Student: The target is an Asp23/Gls24 family envelope stress response protein from Nocardiopsis, or possibly one domain of it, and the binder is an antibody Fv.

Target: MNPSRGSSEADASRPDGGAGSADASTGAEEGHRRERTAREIADRVRGLSDVADLSAGAFRTITTFTPGDRIEGVAVREDDVAIGVVLRCGRPIPEVAAEIRALVAPMAPGRRVDVSVEDVVADVPDRA

Starting design: VH: EVQLVESGGGLIQPGGSLRLSCAASGFIFYIASFSWVRQAPGKGLEWVSVIDSYGNTLYADSVKGRFTISRDNSKNTLYLQMSSLRAEDTAVYYCARDLKVRLIYWGQGTMVTVSS VL: DIQMTQSPFTLSASVGDRVTITCRASQSIGNYLNWYQQKPGKAPKLLIYAASSLYSGVPSRFSGSESGTDFTLTISSLQPEDFATYYCQQTEDNSPTFGQGTKVEIK

A model of the two together, with the target as the first chain:
């Protein structure tokens, strides 16, 4: 619990071997890393033709919170990544979910990937 | 095409019970979330309850403890069990397909009147 | 609960008019706001979600915007089929509350 250590004006009075200020900085760095990971995952998953949209779920549990914003449909946690999606009707749901897991797994190494299908919608011709 | 058809409305005395049904077709029912919304005569919309595909539920404070939302995926049917009914529960009750807290398809509604 | 205050309650307008309806949230709700249209004797239908995104099939004369806790639905040129009651709905929390409604009537 070292939120205020380590700047020159507010610097720690002793050399910081990276643990003190780095602990507070490491927490901020981990938050930024999780945010970047969540945005990249969201962009990649949203780009799949079988995915109509991302979804935080009915109770908004699949969300990454950022300062002044939130990333719906991706939650990067310590041991897992949860992804909520709305799929287009067509292909078998288990097949599409497996493809999403495979796509996301290398983006979050060391985490298991949980895909939640929140709805299936008919073809929405936004691009026609 | 997506259809939602409510039924089971009617006249009931205060303190009575009534079960509303919402029959759904034209989409994959078991994966979808659903809400009930009501509208008292001449008044605005009031959200009542939601159920997700896993069976998790939420209720407005005005109905909590008296109303129960449920679903039967084998019958593609949504239910609202209403108990301890009061005059202020008088309304048209709509079922709606709830996609990301957007009520994208609505039924035509069923009227519930609670009166002596 | 987050309270949604709509204004005006009633608005008289002519075909071709630009119509603006306002909804104010009692606290910050981000862009988690939907707009619905309801004609007499019919169920509501979704017009706008996420404050400004047009739902599929909704004419482009409808638009939504936000500034802080104030949200605006605009109809750029009112058509005969647009005489209806309009509701906002906040969707930020687990108690998605509606505004009281704004009835748009023929002048």
């Amino acid at each position: 619990m070292n939120p205020s250590r380590g700047s020159s004006e507010a610097d720690a009075s002793r050399p910081d071997g990276g643990a003190g200020s780095a602990d507070a900085s490491t927490g901020a760095e981990e938050g930024h890393r999780r945010e970047r990971t969540a945005r990249e995952i969201a962009d990649r998953v949203r780009g799949l033709s079988d995915v109509a949209d991302l979804s935080a779920g009915a109770f908004r549990t699949i969300t990454t919170f950022t300062p002044g914003d939130r990333i719906e449909g991706v939650a990067v946690r310590e041991d897992d990544v949860a992804i909520g999606v709305v799929l287009r009707c067509g292909r078998p749901i288990p097949e599409v979910a497996a493809e999403i897991r495979a796509l996301v797994a290398p983006m979050a190494p060391g985490r298991r990937v949980d895909v939640s299908v929140e709805d299936v919608v008919a073809d929405v011709p936004d691009r026609a | 095409e997506v259809q939602l058809v409510e039924s089971g409305g009617g006249l009931i005395q205060p303190g009575g019970s009534l079960r509303l049904s919402c029959a759904a077709s034209g989409f994959i029912f078991y994966i979808a979330s659903f809400s009930w919304v009501r509208q008292a005569p001449g008044k605005g919309l009031e959200w009542v309850s939601v159920i997700d595909s896993y069976g998790n539920t939420l209720y407005a404070d005005s109905v909590k403890g008296r109303f129960t939302i449920s679903r039967d995926n084998s019958k593609n049917t949504l239910y609202l069990q209403m108990s301890s009914l009061r005059a202020e529960d008088t309304a048209v009750y709509y079922c709606a397909r709830d996609l990301k807290v957007r009520l994208i398809y609505w039924g035509q509604g069923t009227m519930v009147t609670v009166s002596s | 609960d987050i309270q949604m205050t709509q204004s005006p309650f009633t608005l008289s307008a002519s075909v071709g008019d630009r119509v603006t309806i306002t909804c104010r949230a009692s606290q910050s709700i981000g862009n988690y706001l939907n707009w619905y249209q309801q004609k007499p004797g019919k169920a509501p239908k979704l017009l706008i979600y996420a404050a400004s995104s047009l739902y599929s099939g909704v004419p482009s004369r409808f638009s939504g915007s936000e500034s802080g806790t104030d949200f605006t639905l605009t109809i750029s040129s009112l058509q005969p089929e647009d005489f209806a009651t309009y509701y906002c709905q906040q969707t930020e929390d687990n108690s998605p509350t509606f505004g009281q409604g704004t009835k748009v009537e023929i002048k």

How does the antibody sit?

Tutor: The structures and outcomes here all come from a prediction model, so real binding may differ. Numbering is sequential along each chain.

VH I28, I31 and L99 cover a largely hydrophobic patch around target V86, V117 and V120, while VH R97 forms a salt bridge with target D119. VH K100 and R102 pair with target D53. VH D52, N56 and L58 gather around F59 in a target loop. Next door, VL CDR-L3 hydrogen-bonds to target R60, VL E92 pairs with target R70, and VL Y32 lies against target R70 and E72.

Student: What does VL N94Y do?

Tutor: It scores below the starting design, which remains the template. The asparagine hydrogen-bonds to target R60. With tyrosine the model settles on no reliable pose, so poor room for the ring is only a guess.

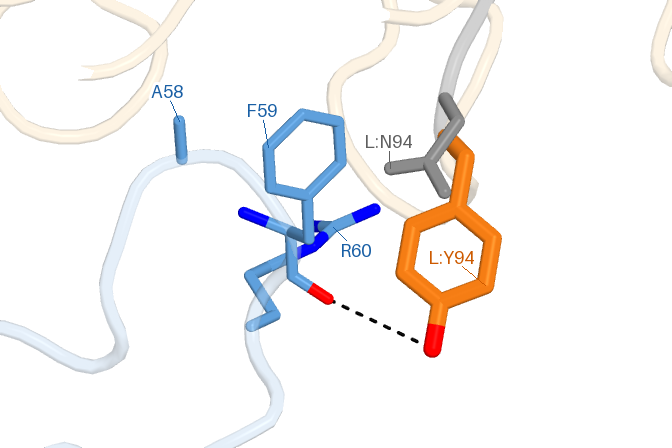
VL N94Y near target A58, F59 and R60, with the old side chain gray, the new one orange and target residues blue. In every panel, a dashed line is a polar contact in that particular model; the description keeps to bonds found in a majority of the models.

Student: And VH I31Y?

Tutor: The modelled interaction gets much stronger, and this mutant becomes the template. Isoleucine in this CDR-H1 position rests against target V117, D119 and V120. Tyrosine keeps those contacts and also reaches I93 on a target helix. The longer aromatic side chain probably buries more of the hydrophobic patch.

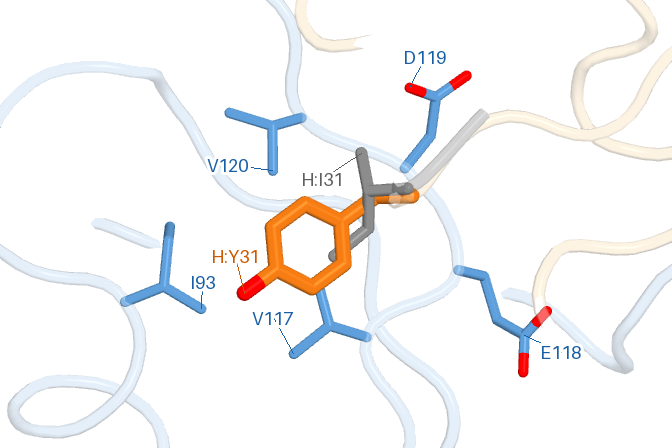
VH I31Y with target I93, V117, D119 and V120.

Student: How about VH I28M + VH K100Y + VL S56N?

Tutor: That mutant scores far below the template and has no dependable pose. In the template, VH I28 touches target V120, while VL S56 has no stable contact. VH K100 pairs with target D53 and hydrogen-bonds to the target L54 backbone. Losing its charge is a plausible cause, but the substitutions cannot be judged separately.

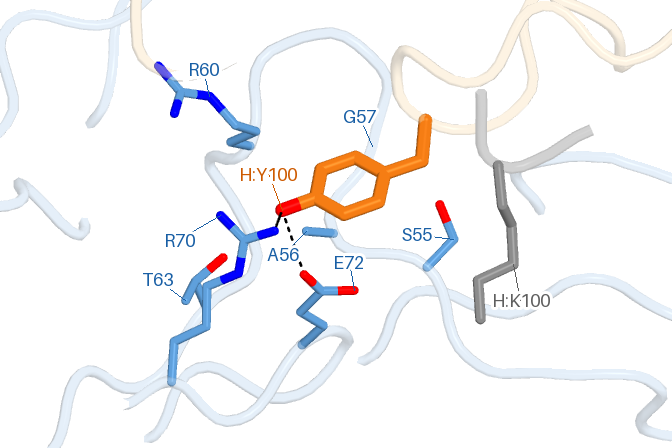
VH K100Y with nearby target residues including S55, R60 and E72.

Student: What happens with VH N56T + VL Y49T + VL E92H?

Tutor: The predicted effect is negative. VH T56 still touches target F59, and VL position 49 has no persistent contact either way. VL H92 keeps the backbone hydrogen bond to target R60 but loses glutamate's salt bridge to target R70. VL Y32 also loses its packing on target E72. New contacts from VH Y30 to the target N2 backbone and VH V50 to target F59 evidently don't compensate, and no single substitution can be blamed.

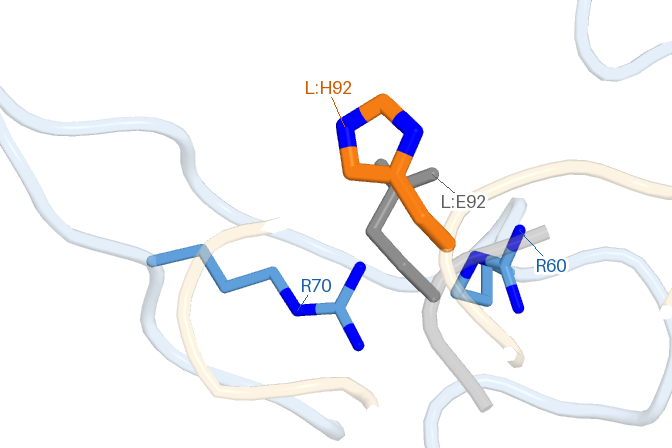
VL E92H beside target R60 and R70.

Student: What about VH D52T?

Tutor: It is far inferior by the score. The aspartate lies against target F59, and with threonine the antibody can no longer be placed with confidence. That contact alone doesn't explain such a drop. Perhaps aspartate supports the shape of CDR-H2 in a way the neutral, branched threonine cannot.

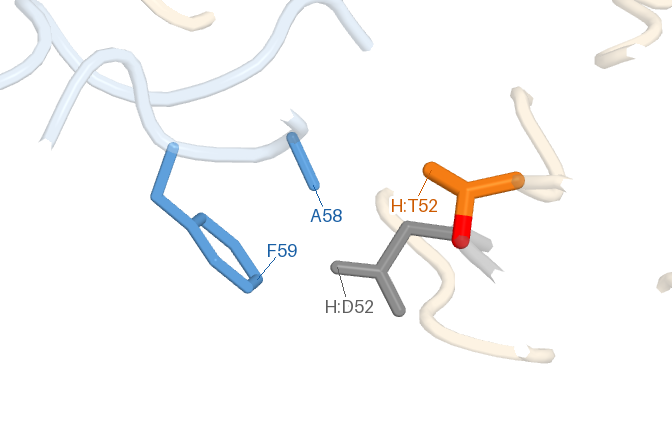
VH D52T beside target A58 and F59.

Student: How does VL E92D fare?

Tutor: It scores level with the template, which stays. The shorter acid keeps the salt bridge to target R70 but loses the backbone hydrogen bond to target R60, while VH Y54 picks up a contact with target P3. Either acid seems acceptable here.

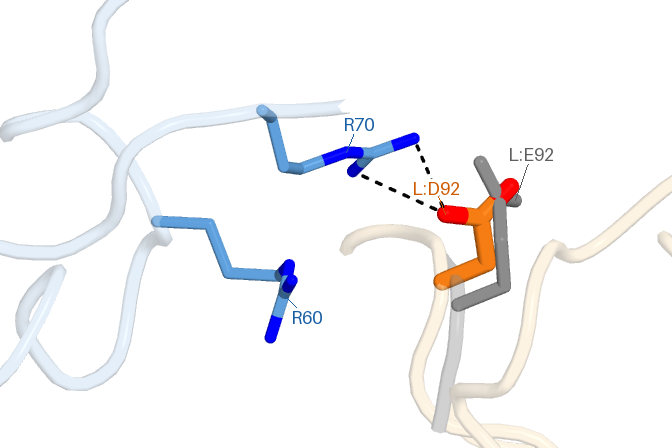
VL E92D with target R60 and R70.

Student: And VL S53A?

Tutor: The predicted effect is neutral, so the serine stays. Neither side chain holds a lasting contact with the target, so the hydroxyl probably contributes little. VH K100 loses some packing against target D53, at no apparent cost.

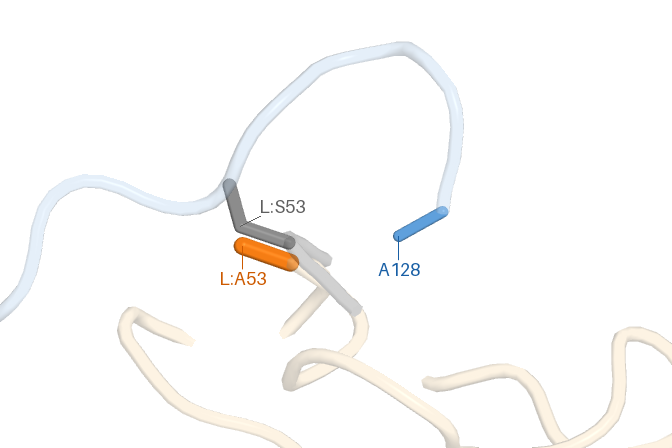
VL S53A near target A128.

Student: What comes of VL Y32N?

Tutor: The modelled interaction gets weaker. Tyrosine lies against target R70 and E72 and hydrogen-bonds to both, whereas asparagine only grazes R70. It can still form hydrogen bonds in principle, but probably lacks the reach and broad face to cover these long charged side chains.

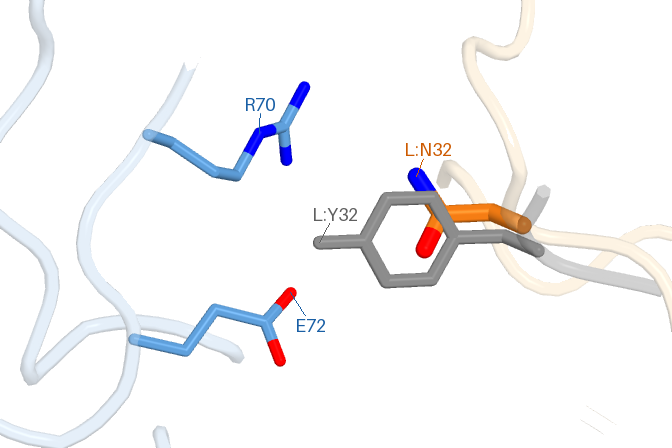
VL Y32N opposite target R70 and E72.

Student: What about VH V101H + VL I29V + VL S95P?

Tutor: This mutant scores above the template and replaces it, with all its substitutions carried forward. VH V101 simply leans on target R60. Histidine touches both target A58 and R60, and hydrogen-bonds to R60 and the A58 backbone. VL Y32 also gains packing on that arginine, and VL T91 gains a hydrogen bond to it.

Student: So is the histidine responsible?

Tutor: It is a reasonable suspect, since its polar ring can make bonds that valine's side chain cannot. The substituted VL positions make no regular target contact before or after, but they could shape their loops, so the credit stays shared.

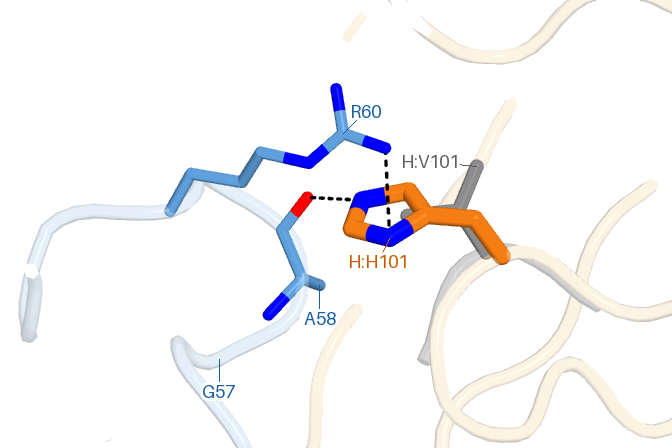
VH V101H with target G57, A58 and R60.

Student: What does VH Y31I do on this template?

Tutor: The predicted effect is strongly negative. Isoleucine still contacts target V117, D119 and V120, but no longer reaches target I93. This mirrors the earlier substitution and supports the idea that spanning from strand to helix matters.

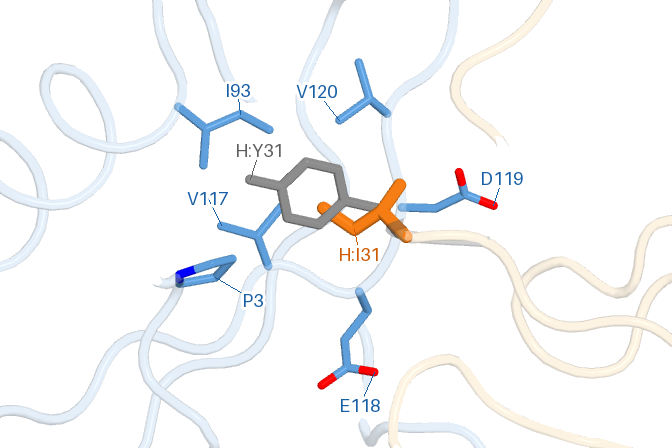
VH Y31I with target I93, V117, D119 and V120.

Student: And VL E92D in this background?

Tutor: The score is essentially unchanged, and glutamate stays. This time aspartate keeps the backbone hydrogen bond to target R60 and loses the salt bridge to target R70. VL T91 drops a hydrogen bond to target R60, while VH K100 gains contact with target V86. The salt bridge therefore looks dispensable, a reason not to pin the VL E92H mutant's decline on it alone.

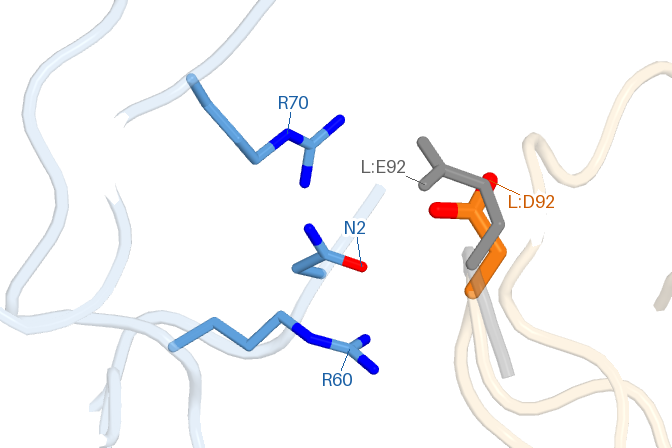
VL E92D alongside target R60 and R70.

Student: How does VH Y31P + VH S53D + VH K100H turn out?

Tutor: It scores far below the template, with no trustworthy pose. Proline removes the ring that reaches target I93. Aspartate puts a charge where serine just brushes the hydrophobic target V117. Histidine, shorter than lysine and mostly neutral, is a poor partner for target D53. Any of these could contribute.

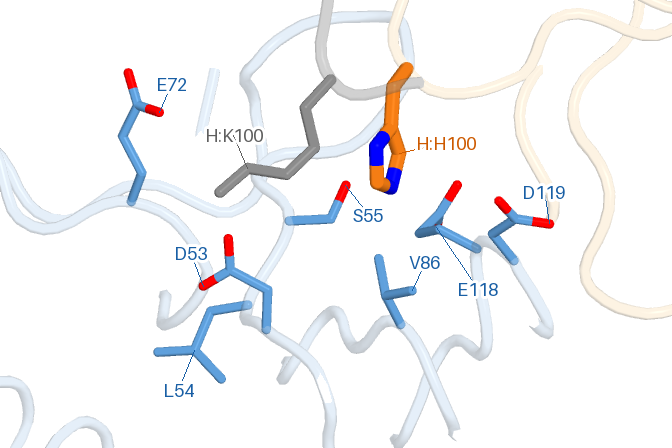
VH K100H with target residues including D53, L54 and S55.

Student: What about VL Y55S?

Tutor: The modelled interaction holds steady, and the template is kept. Neither residue consistently touches the target, which probably explains why losing a whole ring matters so little here.

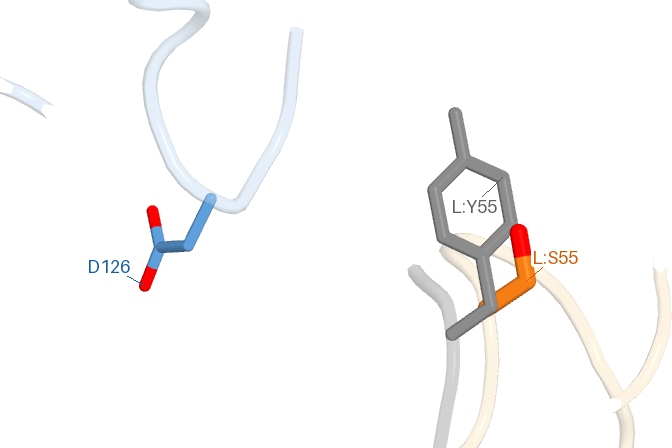
VL Y55S near target D126.

Student: And VH L58A + VH L99A + VL Y49P?

Tutor: That mutant is inferior by the score. VH A58 still touches target F59, and VH V50 joins it. VH L99 rests on target V86 and D119, whereas alanine only skims D119. VL Y49, a framework residue, hydrogen-bonds to the target D126 backbone in this template, and proline loses that bond. Reduced hydrophobic burial and the missing bond may both play a part.

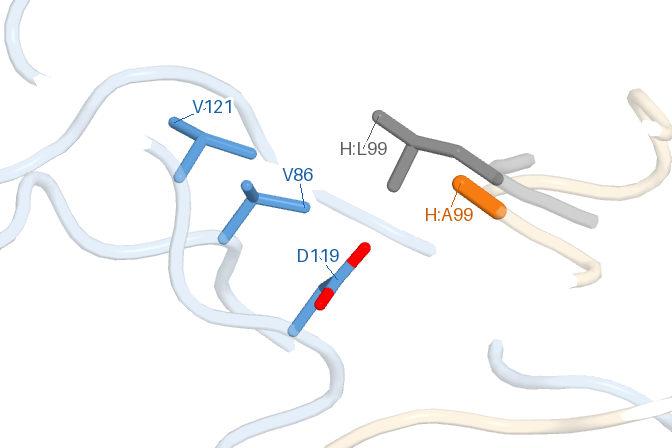
VH L99A facing target V86, D119 and V121.

Student: What happens with VH N56Y + VH R97D + VL E92D?

Tutor: The modelled interaction gets much weaker, and no convincing pose emerges. VH R97 normally pairs with target D119 and hydrogen-bonds to the target V120 backbone, so an aspartate there would set acid against acid. Tyrosine at VH 56 might also crowd target F59, which the asparagine touches. VL E92D is neutral alone, so suspicion falls on the VH substitutions, without separating them.

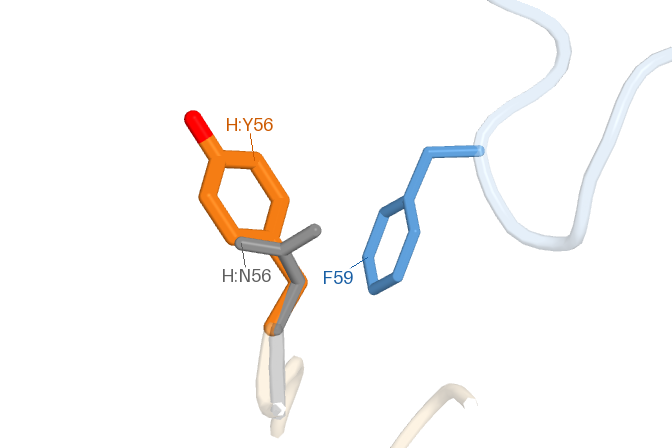
VH N56Y beside target F59, with the mutant laid onto the template's pose.

Student: Which design comes out best overall?

Tutor: The one carrying VH I31Y + VH V101H + VL I29V + VL S95P. It scores far above the starting design, and its interface is predicted with confidence.

Final design: VH: EVQLVESGGGLIQPGGSLRLSCAASGFIFYYASFSWVRQAPGKGLEWVSVIDSYGNTLYADSVKGRFTISRDNSKNTLYLQMSSLRAEDTAVYYCARDLKHRLIYWGQGTMVTVSS VL: DIQMTQSPFTLSASVGDRVTITCRASQSVGNYLNWYQQKPGKAPKLLIYAASSLYSGVPSRFSGSESGTDFTLTISSLQPEDFATYYCQQTEDNPPTFGQGTKVEIK

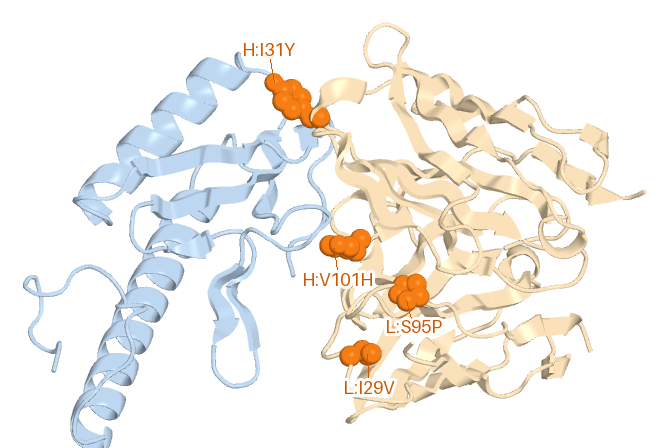
The whole final complex, with the target pale blue, the binder pale orange and side chains that differ from the start as orange spheres.

Student: So what does this target want from a binder?

Tutor: Most clearly, the predictions favor tyrosine at VH 31, long enough to span target V117, V120 and I93. They also favor tyrosine at VL 32 across target R70 and E72, aspartate at VH 52 beside target F59, and asparagine over tyrosine at VL 94.

With less certainty, because the evidence comes from combined substitutions, they favor positive charges at VH 97 and 100 facing target D119 and D53, leucine at VH 99 against target V86, and a hydrogen-bonding ring such as histidine at VH 101 beside target A58 and R60. VL 92 accepts either acid, while VL 53 and 55 tolerate smaller side chains.

For predicted binding, avoid shrinking the tyrosines at VH 31 and VL 32 or putting threonine at VH 52, and be wary of removing or reversing the positive charges that face the target's aspartates.